# Designing a minibinder against a Cryptococcus uS7 protein

A histidine on a loop of the target lay within reach of both helices of the starting design, a 67-residue minibinder. The target was the small ribosomal subunit protein uS7 domain-containing protein from Cryptococcus gattii CA1280.

Target sequence: METHPAATTAPPPPPPDPTLDLLTNCLMKHGKKSDAQKMVHNILSLLQESTHLPPQPLLRQSILLASPSIKILSMRKSAKTILTPRALNERQRTRQGIAWILKAAEKGRKGGVPRDQRIAKEVLAVLEGQSEVFKWLEDVHKVGYLNRSNMNVR

Starting binder: MSESERILREEKREMLENVLEVEEILEEALEEQAASGGSPEEIRKARRMYRIIIRTMVQQYLKFFEA

Folding the sequences together gives this model.
Amino acid sequence: METHPAATTAPPPPPPDPTLDLLTNCLMKHGKKSDAQKMVHNILSLLQESTHLPPQPLLRQSILLASPSIKILSMRKSAKTILTPRALNERQRTRQGIAWILKAAEKGRKGGVPRDQRIAKEVLAVLEGQSEVFKWLEDVHKVGYLNRSNMNVR
Amino acid sequence: MSESERILREEKREMLENVLEVEEILEEALEEQAASGGSPEEIRKARRMYRIIIRTMVQQYLKFFEA
């Protein structure tokens, strides 16, 4: 028994960008997703105006550039502190990259600069190789390399 | 191969794939701007920014290899 064809629905929206979704979640306060979405939208608009390039790949790329491959766990063992590098999966790396960009963007807070403008400026700084995030990346990876033998904890 | 060596190799692969992906996306955007009659000044600024971004990606990739 055949049923009537369903009314044609609008084409499905493009697949969501997991990186932008994660950024939205990191910006969200008190469950107010629409406010965070507006902030992401404003950041994208500022990037477009500054670069004349598609802003979504730029924002994604800045986050990936800021993303470390590992984190360092500090563990006390026999009166010594042992530093243990741990690999991060893709989502963990992305979340850390977002966190570092947001942390770096706080430097303009006292000047009264709106948060979306501060984040967009930091995204551009990352894309230009000028962000403090690269110092933090270098430090984490250096410590991870120096302590790489400790990764095999079972 | 150790776990750390496997992680490093995968990260290097991801970085190379990412450079190629970004290059393709941005080059296509620049071609579309030129084809649609975009402002020469805006296209010039976009190409300058494109070169800066690719340079930053390559420079950070090289630092990661040296770690």

Every structure and every effect on binding described here was computed, not measured. Swaps were always made in the binder, and each mutant was compared with the parent sequence, the best design up to that point.

Mutant 1 had valine in place of Ile7, which grazed target Ala87 and Met151, and arginine in place of Ala46, which lay against target His52 and Leu53. Predicted binding deteriorated. Val7 had no steady partner, while Arg46 hydrogen-bonded to His52 but left Leu53. Nearby nonpolar contacts also shifted, perhaps offsetting the new bond.

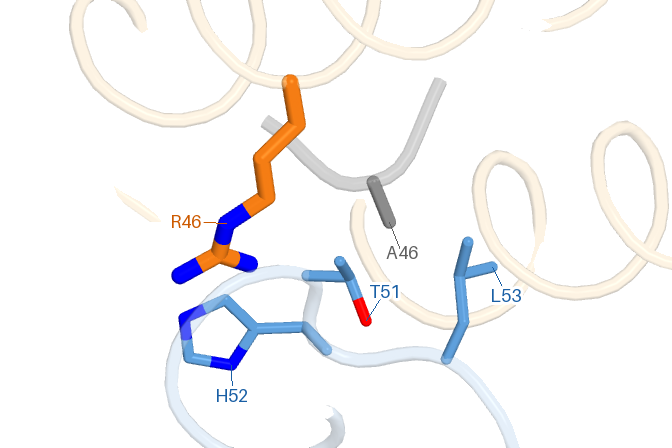
Arginine in place of Ala46 near target Thr51, His52 and Leu53, with the old side chain gray, the new one orange and target residues blue. These views use one predicted model apiece and draw its polar contacts as dashes; the description keeps to bonds found in a majority of the models.

Mutant 2 had leucine in place of Glu11, tryptophan in place of Leu26 and leucine in place of Ile53. Glu11 had bonded to target Ser69 and Arg93, and the other two had touched target Leu58. The swaps produced a large loss in predicted binding. No reliable complex emerged, though removing the salt bridge to Arg93 was a plausible cost.

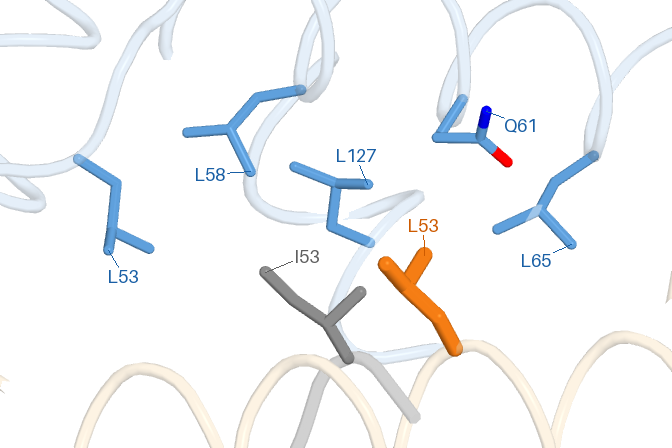
Leucine in place of Ile53, near target Leu58 and Leu127.

Mutant 3 had aspartate in place of Leu26, which touched target Leu58, and valine in place of Ile52, which touched target Glu128. It was predicted to show much weaker binding than the parent sequence. Its placement was uncertain, but a charge beside a leucine probably suited the site poorly.

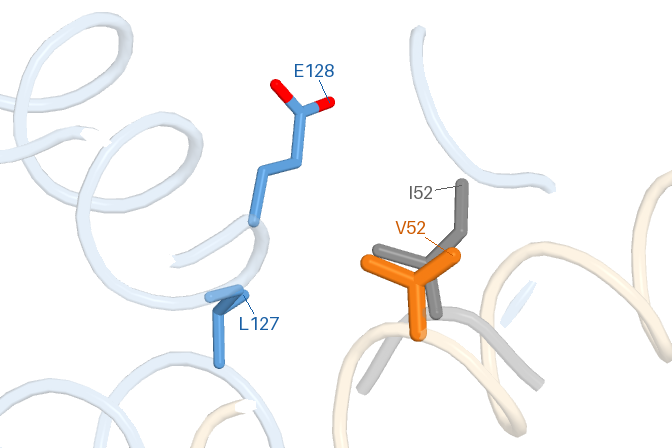
Valine in place of Ile52, overlaid on the parent's pose near target Leu127 and Glu128.

Mutant 4 had lysine in place of Ala46, leucine in place of Ile52 and arginine in place of Thr56. The first two had met target His52 and Glu128, respectively, while Thr56 had hydrogen-bonded to the backbone of target Leu127 and Gly129. For modelled binding, this was highly detrimental. No dependable structure resulted, leaving the loss of threonine's hydroxyl as only a suspect.

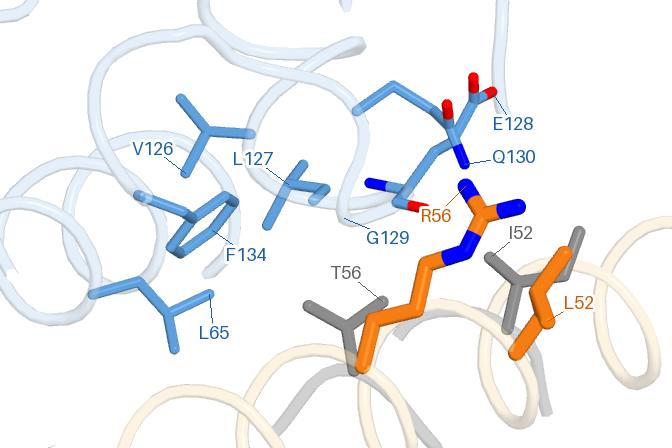
Arginine in place of Thr56 and leucine in place of Ile52, overlaid on the parent's pose near target Leu127, Glu128 and Gly129.

Mutant 5 had asparagine in place of Val22, tyrosine in place of Leu26 and leucine in place of Ile52, whose respective target partners were Gln61, Leu58 and Glu128. It was expected to bind about as tightly as the parent sequence, which was kept. Asn22 hydrogen-bonded to Gln61 and Tyr26 reached target Leu53, but fading contacts at binder positions 30, 52 and 64 may have cancelled those gains.

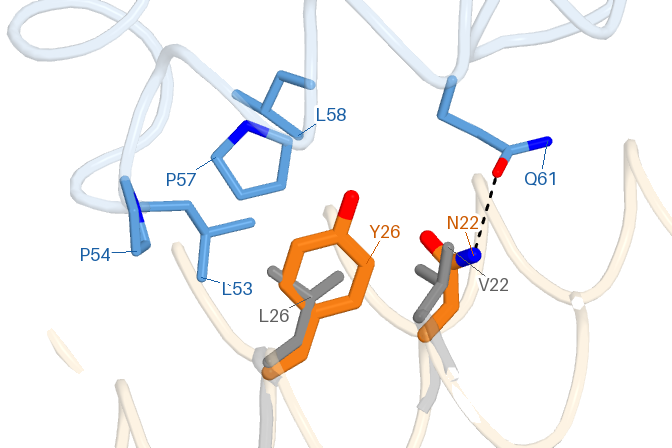
Tyrosine in place of Leu26 and asparagine in place of Val22, near target Leu53, Leu58 and Gln61.

Mutant 6 had tyrosine in place of Glu14, methionine in place of Val22 and valine in place of Met49. On the target, Glu14 had paired with Arg93, Val22 had touched Gln61, and Met49 had spanned Thr51, Leu53 and Glu128. Predicted binding improved, and this became the parent sequence. Tyr14 rested on target Leu64 and hydrogen-bonded to Glu90, Met22 added target Pro57, and Val49 gave up only Glu128. Broader packing along the binder's first helix likely helped, although no swap was tested alone.

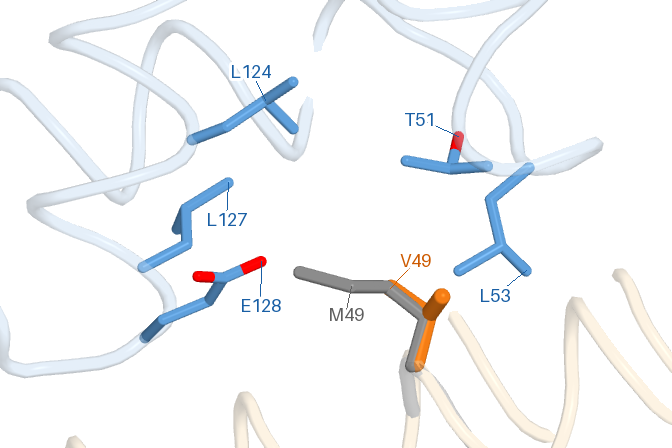
Valine in place of Met49, near target Thr51, Leu53 and Glu128.

Mutant 7 had phenylalanine in place of both Leu26, now against target Leu53, and Ile52, against target Glu128. The pair produced a steep loss in computed binding. Phe26 added target Pro54, Pro57 and Leu58, and Phe52 kept Glu128, but binder Leu30, Glu42 and Lys45 lost touch with the target's His52 loop. The rings may have displaced their neighbors.

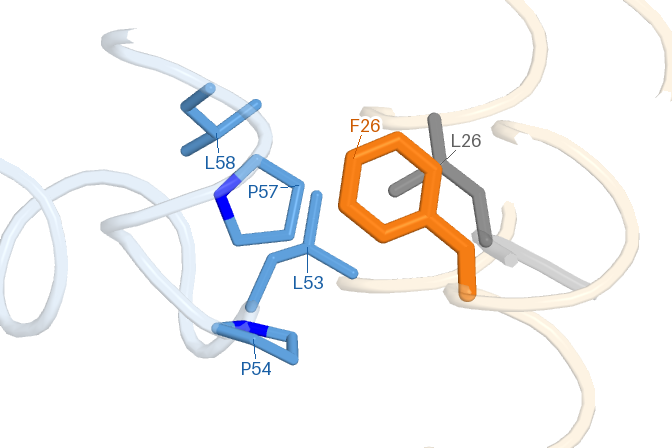
Phenylalanine in place of Leu26, near target Leu53, Pro54, Pro57 and Leu58.

Mutant 8 had histidine in place of Glu42, which touched target His52, and leucine in place of Phe64, which touched target His141. Stronger binding was predicted, and both swaps were carried forward. His42 stayed against His52, while the new leucine had no steady contact. Two histidine rings may pack favorably, but the contacts did not clearly explain the gain.

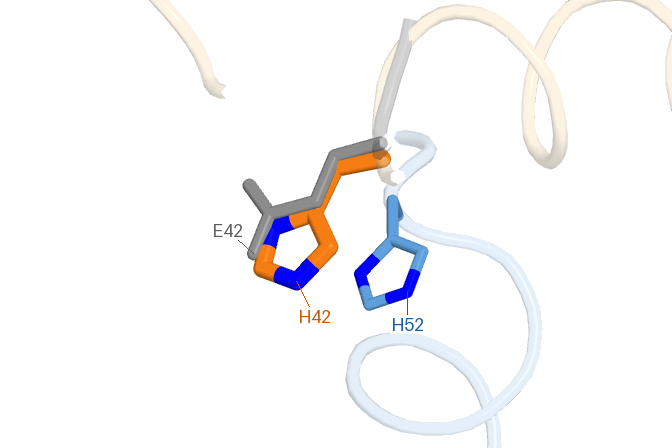
Histidine in place of Glu42, beside target His52.

Mutant 9 had threonine in place of Glu3, which touched target Met151, and tyrosine in place of Gln33, which hydrogen-bonded to the backbone of target His52. For predicted binding this was neutral, so neither swap was kept. Thr3 held on to Met151 and Tyr33 only brushed His52, suggesting that the hydrogen bond was dispensable.

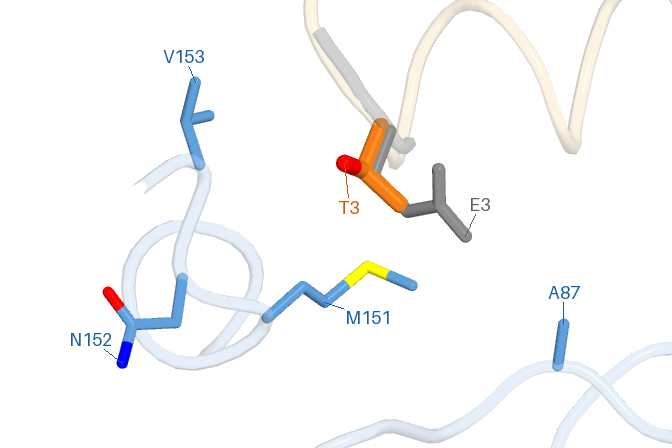
Threonine in place of Glu3, near target Met151 and Asn152.

Mutant 10 had methionine in place of Tyr14, lysine in place of Ile25 and serine in place of Ala46. On the target, Tyr14 had engaged Leu64, Glu90 and Arg93, Ile25 had covered Pro57, and Ala46 had met His52 and Leu53. The mutant was expected to bind far more weakly. Ser46 gained hydrogen bonds to the target backbone, but Met14 and Lys25 made little or no contact, which probably mattered more.

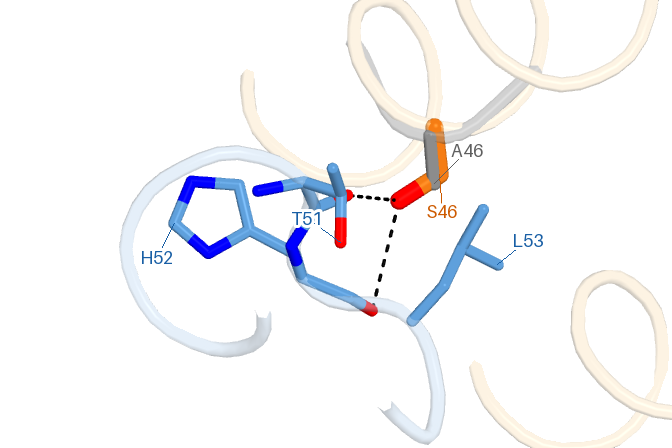
Serine in place of Ala46, near target Thr51, His52 and Leu53.

Mutant 11 had phenylalanine in place of Ser4, which touched target Arg148, and aspartate in place of Glu5, which had no steady partner. Predicted binding held steady, and the parent sequence stayed. Phe4 added target Gly144, Tyr145 and Met151, while binder Ile7 lost Met151, possibly an even trade.

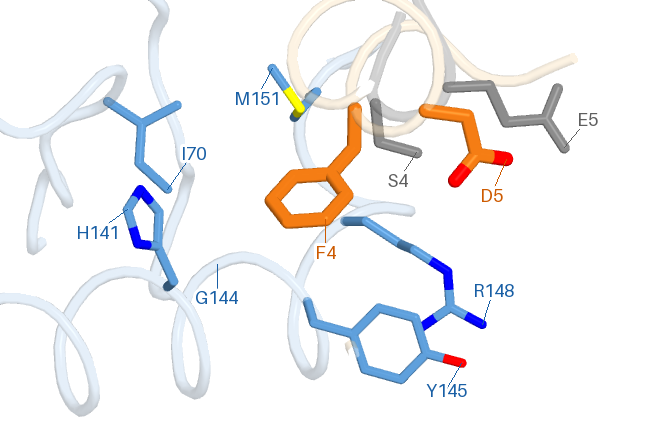
Phenylalanine in place of Ser4 and aspartate in place of Glu5, near target Tyr145, Arg148 and Met151.

Mutant 12 had aspartate in place of Glu3, phenylalanine in place of Ser4 and alanine in place of Glu41. The first two had touched target Met151 and Arg148, respectively, while Glu41 was unengaged. The swaps produced no net change in modelled binding and were dropped. Phe4 again spread widely, now reaching target Ile70, so extra packing here seemed to count for little.

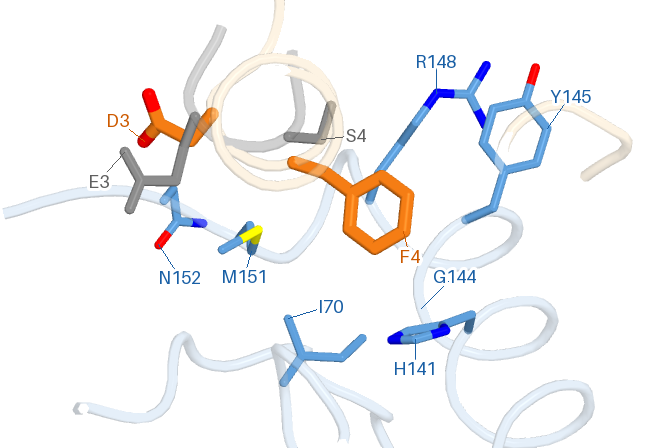
Phenylalanine in place of Ser4 and aspartate in place of Glu3, near target Ile70, Arg148 and Met151.

Mutant 13 had phenylalanine in place of Leu30, arginine in place of Ile52 and isoleucine in place of Gln60. On the target, Leu30 had met Leu53, Ile52 had met Glu128, and Gln60 had lain against Leu65 and Phe134. Much weaker binding was predicted. Arg52 formed a salt bridge with Glu128, but Ile60 lost Leu65 and binder Thr56 lost its bond to target Gly129, perhaps the greater costs.

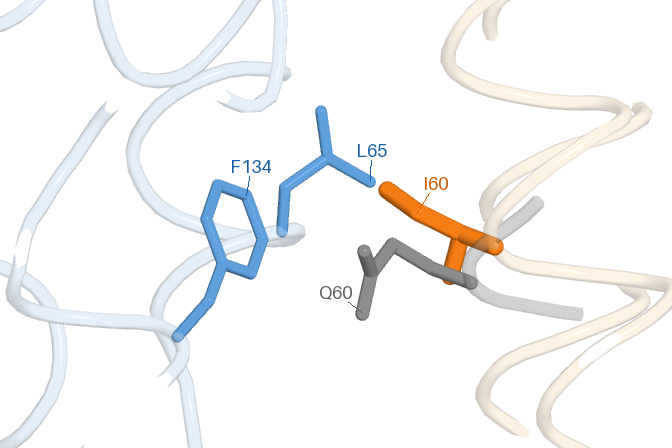
Isoleucine in place of Gln60, near target Leu65 and Phe134.

Mutant 14 had arginine in place of Met22, which covered target Pro57 and Gln61, and asparagine in place of Ile53, which touched target Leu127. For computed binding, this was severely detrimental. The binder shifted, Arg22 sat near the like-charged target Arg93, and Asn53 only skimmed target Leu65. Losing two nonpolar contacts probably unseated it.

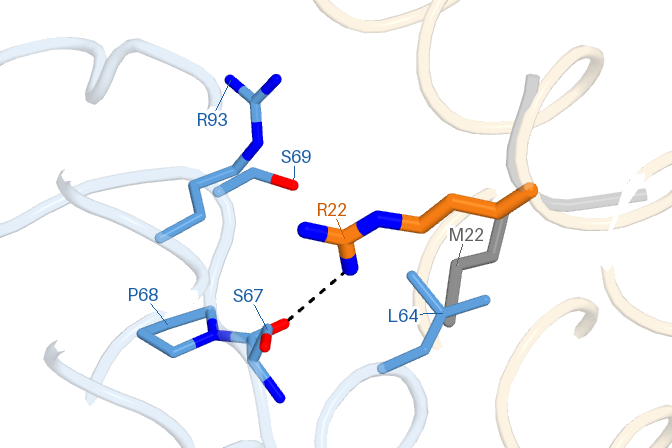
Arginine in place of Met22 near target Leu64 and Arg93, with the parent overlaid on the mutant's pose.

Mutant 15 had leucine in place of Glu11, isoleucine in place of Ala29 and histidine in place of Leu30, whose respective target partners were Arg93, Pro54 and Leu53. It was expected to bind much more weakly, and it could not be placed reliably. As in mutant 2, the missing salt bridge was a possible cause.

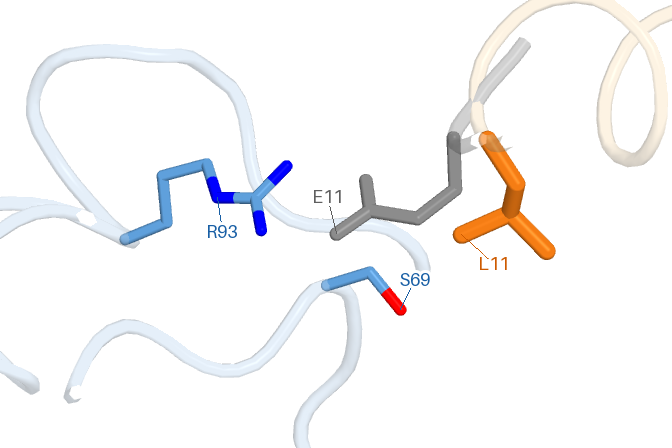
Leucine in place of Glu11, overlaid on the parent's pose near target Ser69 and Arg93.

Mutant 16 had methionine in place of Gln33, which bonded to the backbone of target His52, and isoleucine in place of Gln60, which touched target Leu65 and Phe134. Predicted binding deteriorated sharply. Both new residues kept those partners, minus the hydrogen bond, but binder Glu3, Ser4 and Ile7 lost contacts. The branched isoleucine may have altered how the helices sat.

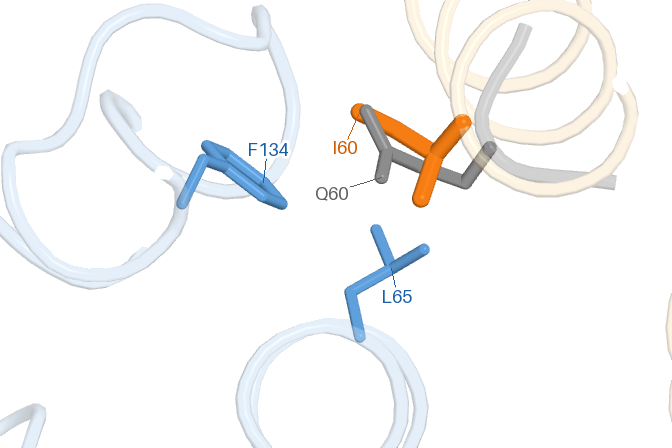
Isoleucine in place of Gln60, beside target Leu65 and Phe134.

Mutant 17 had lysine in place of Glu3 and methionine in place of both Ser4 and Asn18, whose respective target partners were Met151, Arg148 and Leu64. The swaps produced no net change in predicted binding and were not kept. Lys3 retained Met151, Met18 made only glancing contact, and Met4 covered the same patch as Phe4 had, again to little apparent effect.

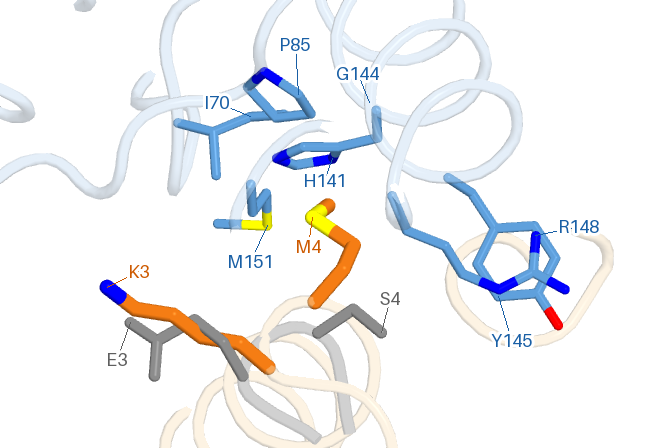
Methionine in place of Ser4 and lysine in place of Glu3, near target Tyr145, Arg148 and Met151.

The best design overall was mutant 8, which carried Tyr14, Met22, His42, Val49 and Leu64. Its interface was modelled with confidence, and it was predicted to bind far better than the starting design.

Final binder: MSESERILREEKRYMLENVLEMEEILEEALEEQAASGGSPEHIRKARRVYRIIIRTMVQQYLKLFEA

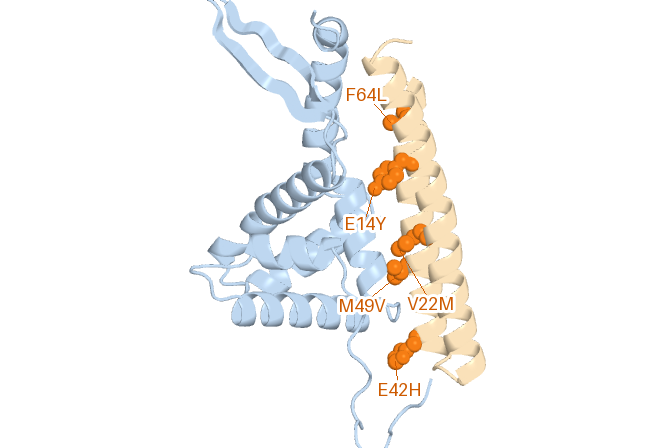
The final complex, with the target pale blue, the binder pale orange and side chains that differ from the start as orange spheres.

Along the binder's first helix, the predictions favored glutamate at 11 to pair with target Arg93, tyrosine at 14 to combine packing with a hydrogen bond, and methionine at 22 over target Pro57 and Gln61. Nonpolar Ile25, Leu26, Ala29 and Leu30 covered the target from Leu53 to Pro57. Along the second helix, they favored His42, a small Ala46 and Val49 around the target's His52 loop, isoleucines at 52 and 53, Thr56 for its bonds to the target backbone, and Gln60 against target Leu65 and Phe134.

The predictions disfavored mutants with leucine at 11, isoleucine at 60, or a charge at 22, 25, 26 or 46, and they did not reward a larger side chain at 4. Because swaps always came in groups, these preferences remain inferences, but added contacts generally failed to pay when established ones were lost around them.